The starting design was a minibinder of 85 residues that laid its first helix across a bacterial DUF2787 domain-containing protein, with support from its second helix.

Target: MTIPFHRDGVSLLVTEPLLVLLNQEAVKYNFDLEQLTRLTFSFRNPDYQPQSGGVHPVEIQLIHGLDGWLFDYVTDFSYQGLGQDTELCKELDFHFLDNEHYLQGWGPLPMADAQELFNMWQNSFLAYAQLGFFTVTVSGD

Starting design: MSPEAERRIKQTKNAIIALREIIKEIEKAALLIGLAIKNLGLPESVSAKLSETAEEFRKIVKELNKVIKKLMAKYQRLKAEAAAQ

Predicted starting complex, target first:
């Protein structure tokens, strides 16, 4: 099984290693891609804790378009708040279909800065994935 | 794998994670400096100092990436040695 990505007109440049990673994880589930509307990838490190930090959880969603699969969003989370009020919140939030991209505390970013931030995020995310630091689950609906 | 080998592998993994998280924060700070200079109408002297700071941040990131490269090679070597035992 190989996800037929539709790469034309994407709002942010996605690298080939990211696509390879998503395919490698999805193949473990034997999905019938023609019957699915969405694929959601959850990347987590069980050692990530509010006090000690660590590798942030990531969620990536793909949506089935007319000419192949498209990125819907990429979201990186971090713990925010103090003591009992600590919550896991969105820190980086890239929305490919409406081309709106967010950094916690700053709001929506100009396109050039969003692309730079996404490139920095991709480098760190892929490094962690290559080292095996994520537990990954994939769901389709 | 021996407890000592497990401890060394875990320490190296934690160092890689800590340094990569530091790099991410430095890179975000440099990006925010650029946004502030473009959008906030800061006095010229403040903008100049912020630009100097962002440039120093980029230099620090380069040095940290060199350290991380060595740690990643060490991590892979330690994993291979433990697997051979």
């Amino acid at each position: 099984m190989t996800i037929p990505f539709h790469r034309d007109g994407v709002s942010l440049l996605v690298t080939e290693p990211l696509l390879v990673l998503l395919n490698q994880e999805a193949v473990k589930y034997n999905f019938d891609l023609e019957q699915l509307t969405r694929l959601t990838f959850s990347f987590r490190n069980p050692d990530y804790q509010p006090q000690s930090g660590g590798v942030h959880p990531v969620e990536i969603q793909l949506i089935h378009g007319l000419d192949g699969w498209l990125f819907d969003y990429v979201t990186d989370f971090s713990y925010q708040g103090l003591g009992q009020d600590t919550e896991l919140c969105k820190e980086l939030d890239f929305h490919f279909l409406d081309n709106e991209h967010y950094l916690q505390g700053w709001g929506p970013l100009p396109m050039a800065d969003a692309q730079e931030l996404f490139n920095m995020w991709q480098n760190s995310f892929l490094a962690y994935a290559q080292l095996g630091f994520f537990t990954v689950t994939v769901s389709g609906d | 794998m021996s407890p000592e080998a497990e401890r060394r592998i875990k320490q190296t993994k934690n160092a890689i994670i800590a340094l990569r998280e530091i790099i991410k924060e430095i890179e975000k700070a440099a990006l925010l400096i650029g946004l502030a200079i473009k959008n906030l109408g800061l006095p010229e002297s403040v903008s100049a100092k912020l630009s100097e700071t962002a440039e120093e941040f980029r230099k620090i990131v380069k040095e940290l990436n060199k350290v991380i490269k060595k740690l990643m090679a060490k991590y892979q070597r330690l994993k291979a040695e433990a697997a051979a035992q």

The binder's Ile17 rested on target Gly54, Val55 and Phe133, and its Leu32 and Leu35 on target Trp106. Binder Lys28 and Lys38 formed salt bridges with target Glu91 and Asp113, respectively.

All structures and binding effects here came from computation, not measurement. Each design was compared with the best so far, called the template. Residues are the binder's unless assigned to the target.

## Design 1: Ile17 and Leu35

Methionine in place of Ile17, with phenylalanine in place of Leu35, was a large loss for predicted binding. Besides packing, Ile17 had made a backbone hydrogen bond to target Tyr128, while Leu35 had lain against target Trp106, Pro110 and Asp113. The new complex could not be modelled reliably, and neither edit could be blamed alone.

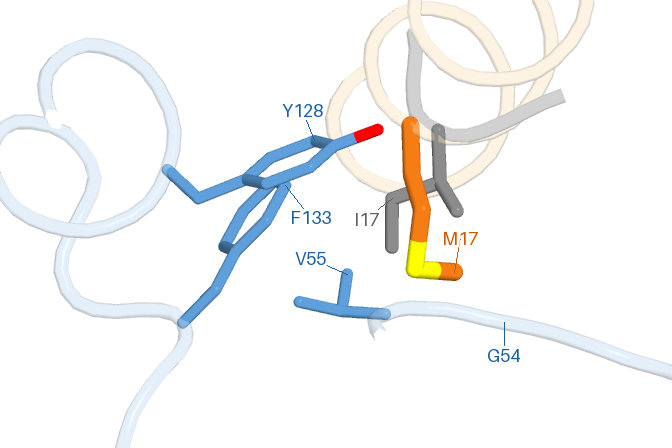
Methionine (orange) in place of Ile17 (gray), with target Gly54, Val55, Tyr128 and Phe133 (blue). Only one of the repeated predictions is pictured each time, with dashes for its possible hydrogen bonds; some don't hold up in repeat predictions, and the text doesn't count them.

## Design 2: Leu35

Once valine was introduced in place of Leu35, the predicted interaction persisted almost unaltered. The shorter side chain only grazed target Trp106 and Asp113, but Ile16 gained contact with target Leu131, perhaps compensating. The template kept leucine.

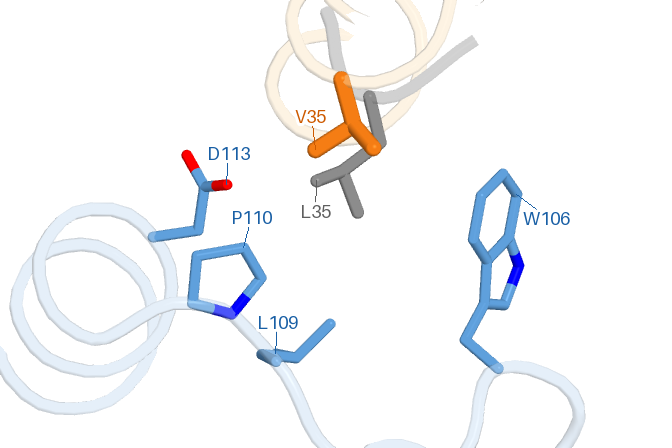
Valine in place of Leu35, with target Trp106, Leu109, Pro110 and Asp113.

## Design 3: Tyr75

Checked in silico, isoleucine in place of Tyr75 looked like a downgrade. The tyrosine, on the second helix, had leaned on target Phe133. Isoleucine may have lacked the ring's reach, though no dependable structure was obtained to show this.

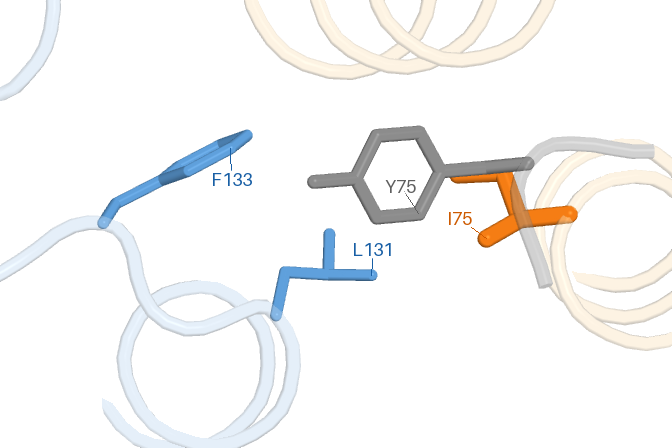
Isoleucine in place of Tyr75, with target Leu131 and Phe133.

## Design 4: Ala30

Isoleucine in place of Ala30 was flagged as a possible large affinity gain. The alanine, on the first helix, had made no lasting contact, and isoleucine merely brushed target Glu116. Elsewhere, Ile17 and Ile23 gained packing on target Tyr128 and Met120, Lys24 traded target Ser124 for a hydrogen bond to target His56, and Glu21 lost its bond to target Tyr128. The benefit may therefore have come from reseating the helix. This design became the template.

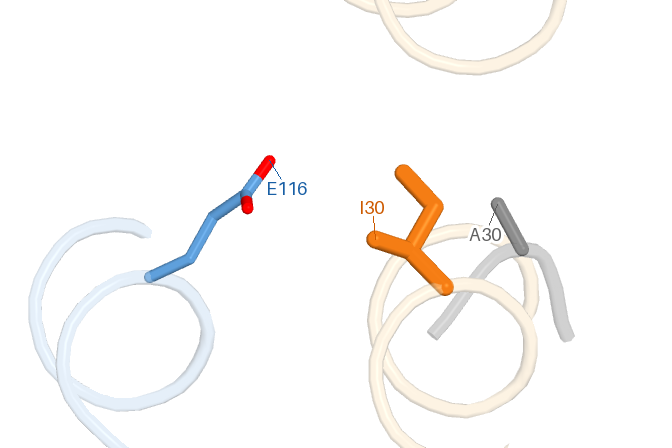
Isoleucine in place of Ala30, with target Glu116.

## Design 5: Glu21 and Arg58

Glutamine in place of Glu21, with asparagine in place of Arg58, greatly weakened predicted affinity. Glu21 had hardly reached target His56, whereas Arg58, on the second helix, had formed a salt bridge with target Glu116. Neutral asparagine could not supply that charge, a plausible cause, although the edits were paired and the binder's placement was uncertain.

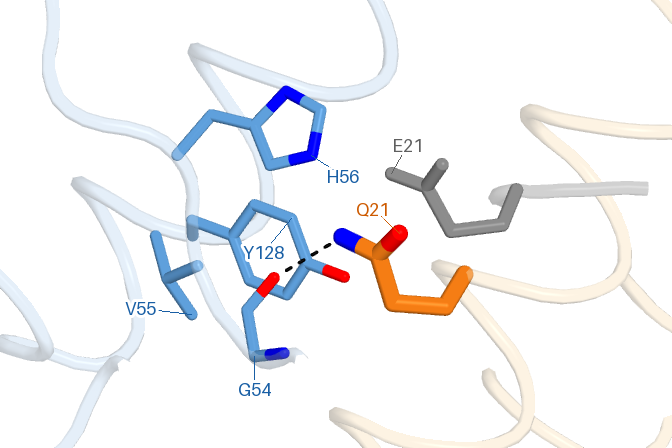
Glutamine in place of Glu21, with target Gly54, Val55, His56 and Tyr128.

## Design 6: Glu21 and Met72

Asparagine in place of Glu21, with glutamate in place of Met72, amounted to a loss for modelled binding. Asn21 hydrogen-bonded to the backbone of target Gly54. Met72 had covered target Ala127 and Leu131, but glutamate kept only the leucine contact, and its charge may have suited that nonpolar patch poorly.

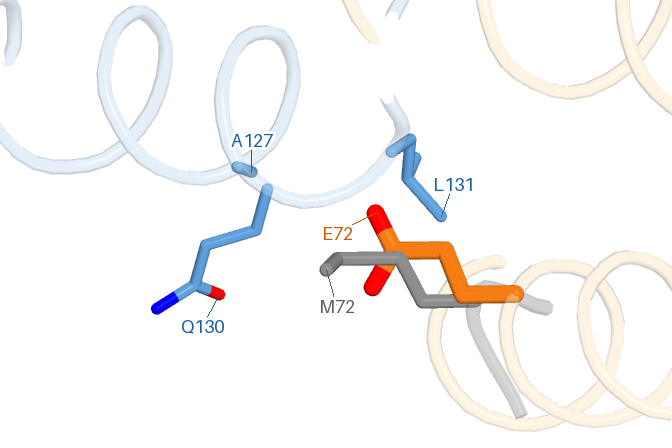
Glutamate in place of Met72, with target Ala127, Gln130 and Leu131.

## Design 7: Glu27 and Arg58

Once aspartate stood in place of Glu27 and lysine in place of Arg58, the computed interaction weakened sharply. Both original residues had touched target Glu116. Asp27 retained only target Met120, and Lys58 lost the salt bridge despite its positive charge. Conserving charge had not conserved the contacts.

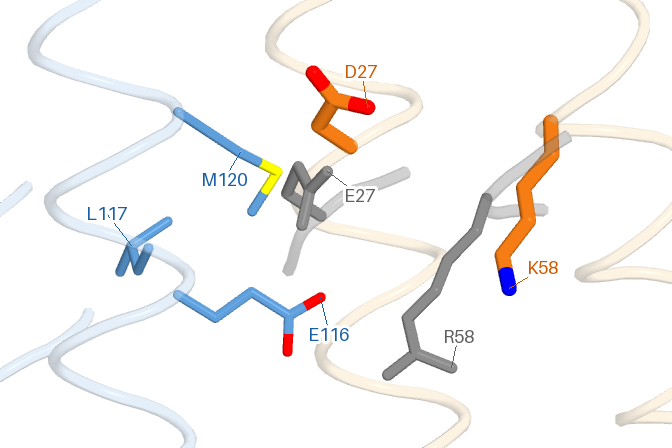
Aspartate in place of Glu27 and lysine in place of Arg58, with target Glu116, Leu117 and Met120.

## Design 8: Lys24 and Leu32

In silico, histidine in place of Lys24, with phenylalanine in place of Leu32, looked like a major downgrade. Lys24 had offered a salt bridge to target Glu91 and a hydrogen bond to target His56. The shorter, mostly neutral histidine made only a hydrogen bond to that glutamate. Phe32 spread beyond target Trp106 to target Leu103 and Gly105, but wider packing did not rescue the pair.

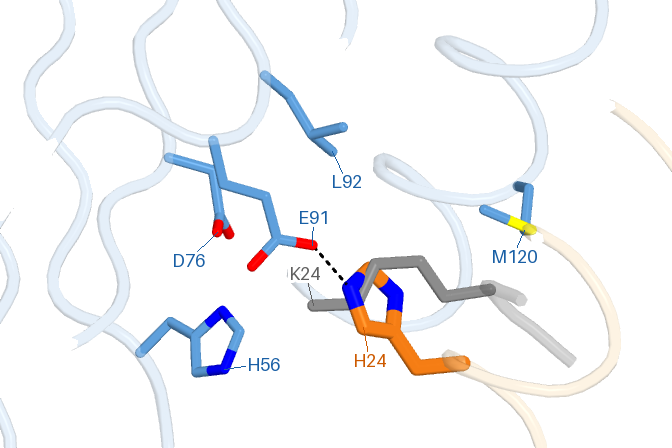
Histidine in place of Lys24, with target His56, Asp76, Glu91, Leu92 and Met120.

## Design 9: Lys13

Tyrosine in place of Lys13 was flagged as a possible large affinity loss. It kept the contact with target Phe133 and added a hydrogen bond to target Asn45. However, all three contacts gained elsewhere in design 4 disappeared, suggesting that the ring disturbed the seating of the first helix.

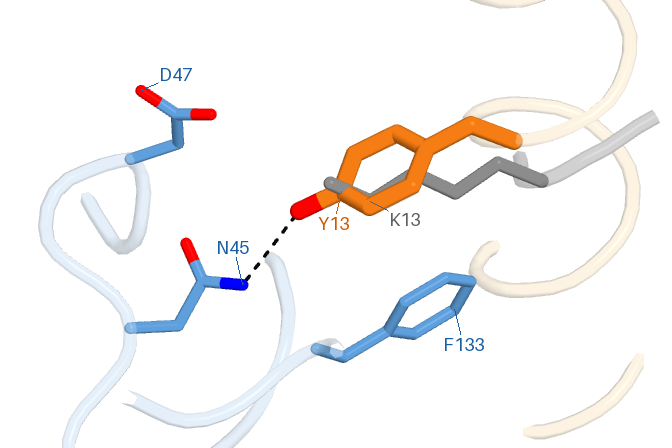
Tyrosine in place of Lys13, with target Asn45, Asp47 and Phe133.

## Design 10: Leu32 and Tyr75

Tyrosine in place of Leu32, with phenylalanine in place of Tyr75, greatly reduced expected affinity. Tyr32 stayed on target Trp106, adding target Leu103 and a hydrogen bond to the backbone of target Gln104. Phe75 preserved the packing on target Leu131 and Phe133. Although Glu27 slipped off target Glu116, the contacts did not explain so large a decline.

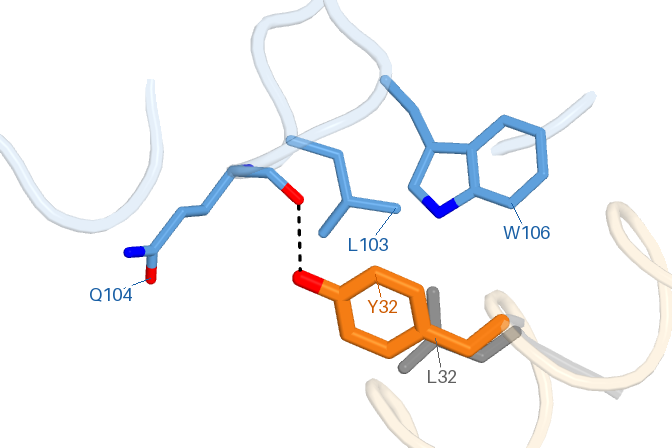
Tyrosine in place of Leu32, with target Leu103, Gln104 and Trp106.

## Design 11: Glu27

Aspartate in place of Glu27, on its own, was a large loss for predicted binding, so design 7 had not needed its lysine to fare poorly. Asp27 again left target Glu116 and stayed on target Met120, perhaps holding its charge too near that nonpolar side chain. Ile17 also lost target Tyr128, and Arg20 lost target Ser124.

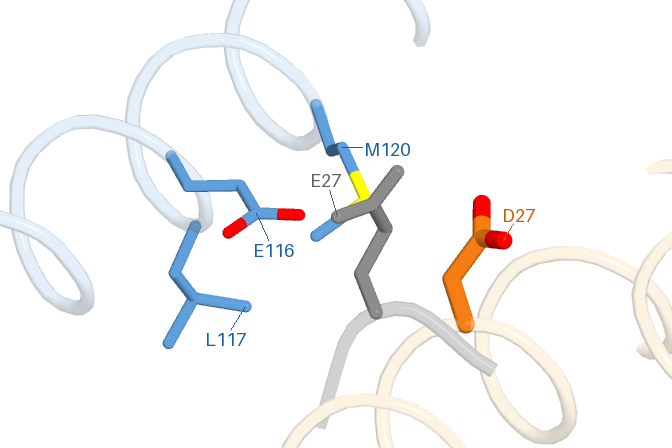
Aspartate in place of Glu27, with target Glu116, Leu117 and Met120.

## Design 12: Glu21 and Gln76

With valine in place of Glu21 and histidine in place of Gln76, the modelled interaction weakened severely. Glu21 had skimmed target His56, and Gln76 had rested on target Leu131. Valine is a poorer helix former than glutamate, but without a trustworthy structure the cause remained open.

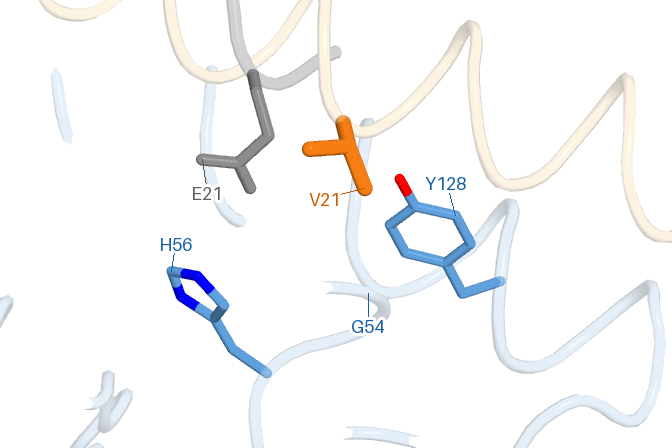
Valine in place of Glu21, with target Gly54, His56 and Tyr128.

## Design 13: Glu27 and Gln76

Checked computationally, glycine in place of Glu27, with arginine in place of Gln76, looked like an upgrade. Glycine removed a negative charge beside target Glu116 and only lightly touched target Leu117 and Met120. Arg76, like glutamine, lay on target Leu131, while Lys24 gained a salt bridge with target Asp76. Removing the charge that aspartate had retained may have helped. Both edits entered the template.

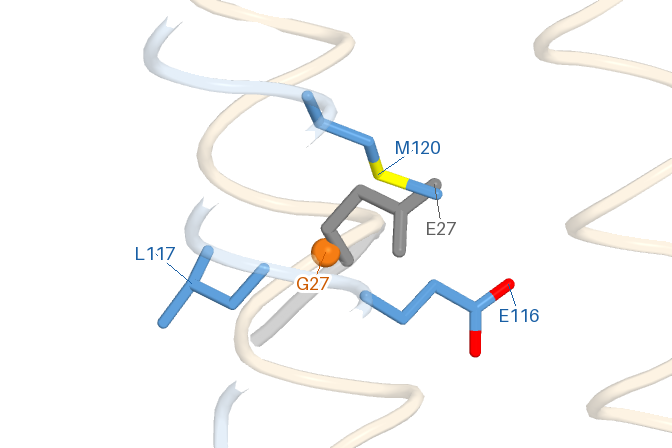
Glycine in place of Glu27, with target Glu116, Leu117 and Met120.

## Design 14: Asn14 and Arg76

Glutamine in place of both Asn14 and Arg76 registered as possibly neutral for predicted affinity. Neither residue at position 14 engaged the target steadily, and both at position 76 met target Leu131. This pointed to Gly27 as the likelier source of the preceding gain. The template was unchanged.

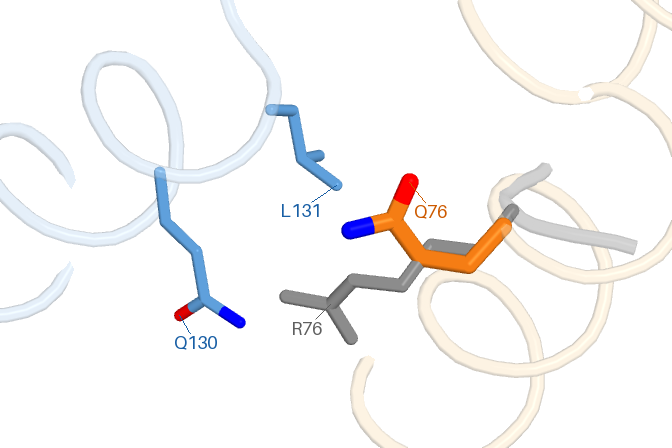
Glutamine in place of Arg76, with target Gln130 and Leu131.

## Design 15: Arg20

Phenylalanine in place of Arg20 improved predicted affinity. It gave up a hydrogen bond to target Ser124 but still packed against target Ser124, Ala127 and Tyr128, a patch that probably suited an uncharged ring better. Ile16 also reached target Leu131, and Asn65 hydrogen-bonded to target Asn123. This design became the template.

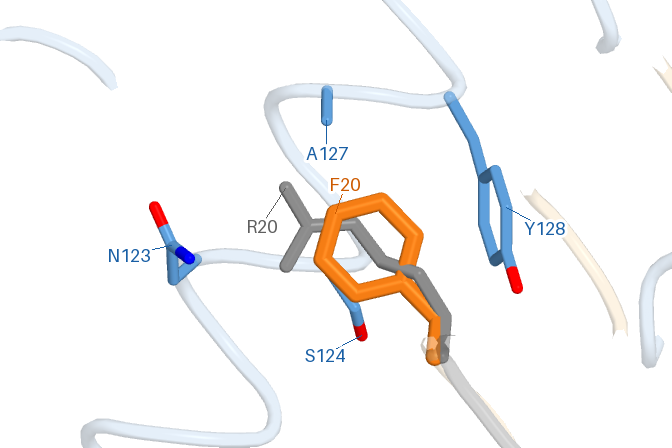
Phenylalanine in place of Arg20, with target Asn123, Ser124, Ala127 and Tyr128.

## Design 16: Ile17

Histidine in place of Ile17 was a non-event for computed binding. It stayed on target Gly54 and Val55 and lost target Tyr128, but a new hydrogen bond to the glycine's backbone may have balanced the loss. The template kept isoleucine.

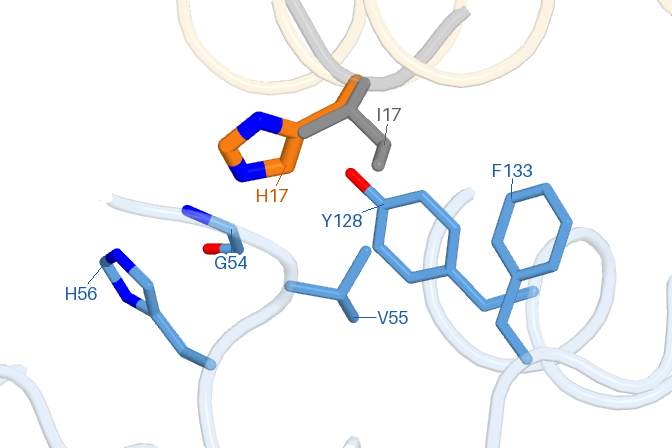
Histidine in place of Ile17, with target Gly54, Val55, His56, Tyr128 and Phe133.

## Design 17: Glu21

Once leucine was introduced in place of Glu21, the predicted interaction stayed about the same. Leucine sat more fully against target His56, perhaps offsetting contacts lost by Ile17 with target Tyr128 and by Lys28 with target Leu117. The edit was not retained.

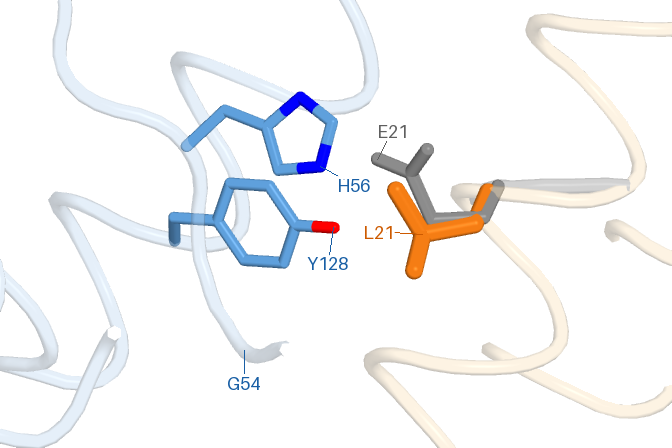
Leucine in place of Glu21, with target Gly54, His56 and Tyr128.

## What the target wanted

Design 15 was the best overall, with a confidently modelled interface and far better predicted binding than the start. It carried Phe20, Gly27, Ile30 and Arg76.

Final design: MSPEAERRIKQTKNAIIALFEIIKEIGKAILLIGLAIKNLGLPESVSAKLSETAEEFRKIVKELNKVIKKLMAKYRRLKAEAAAQ

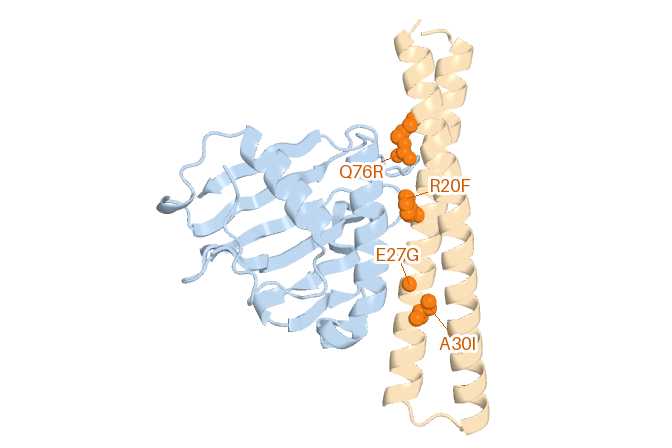
The final complex, with the target pale blue, the binder pale orange and side chains that differ from the start as orange spheres.

The predictions favored a largely nonpolar face on the first helix: an aromatic ring at position 20 against target Ala127 and Tyr128, isoleucine over alanine at 30, and probably a small, uncharged residue at 27. Isoleucines 16, 17 and 23 and leucines 31, 32 and 35 extended the packing, while Met72 and aromatic Tyr75 covered target Leu131. Long, positive side chains met the target's acids: Lys24 and Lys28 at target Glu91, Lys38 at target Asp113, and Arg58 at target Glu116.

The predictions tolerated His17, Leu21 and Val35, but disfavored Asp27, Tyr13 and Ile75. Replacing Lys24 or Arg58, or putting a ring at 32 or a charge at 72, also looked risky, though only on the evidence of paired edits.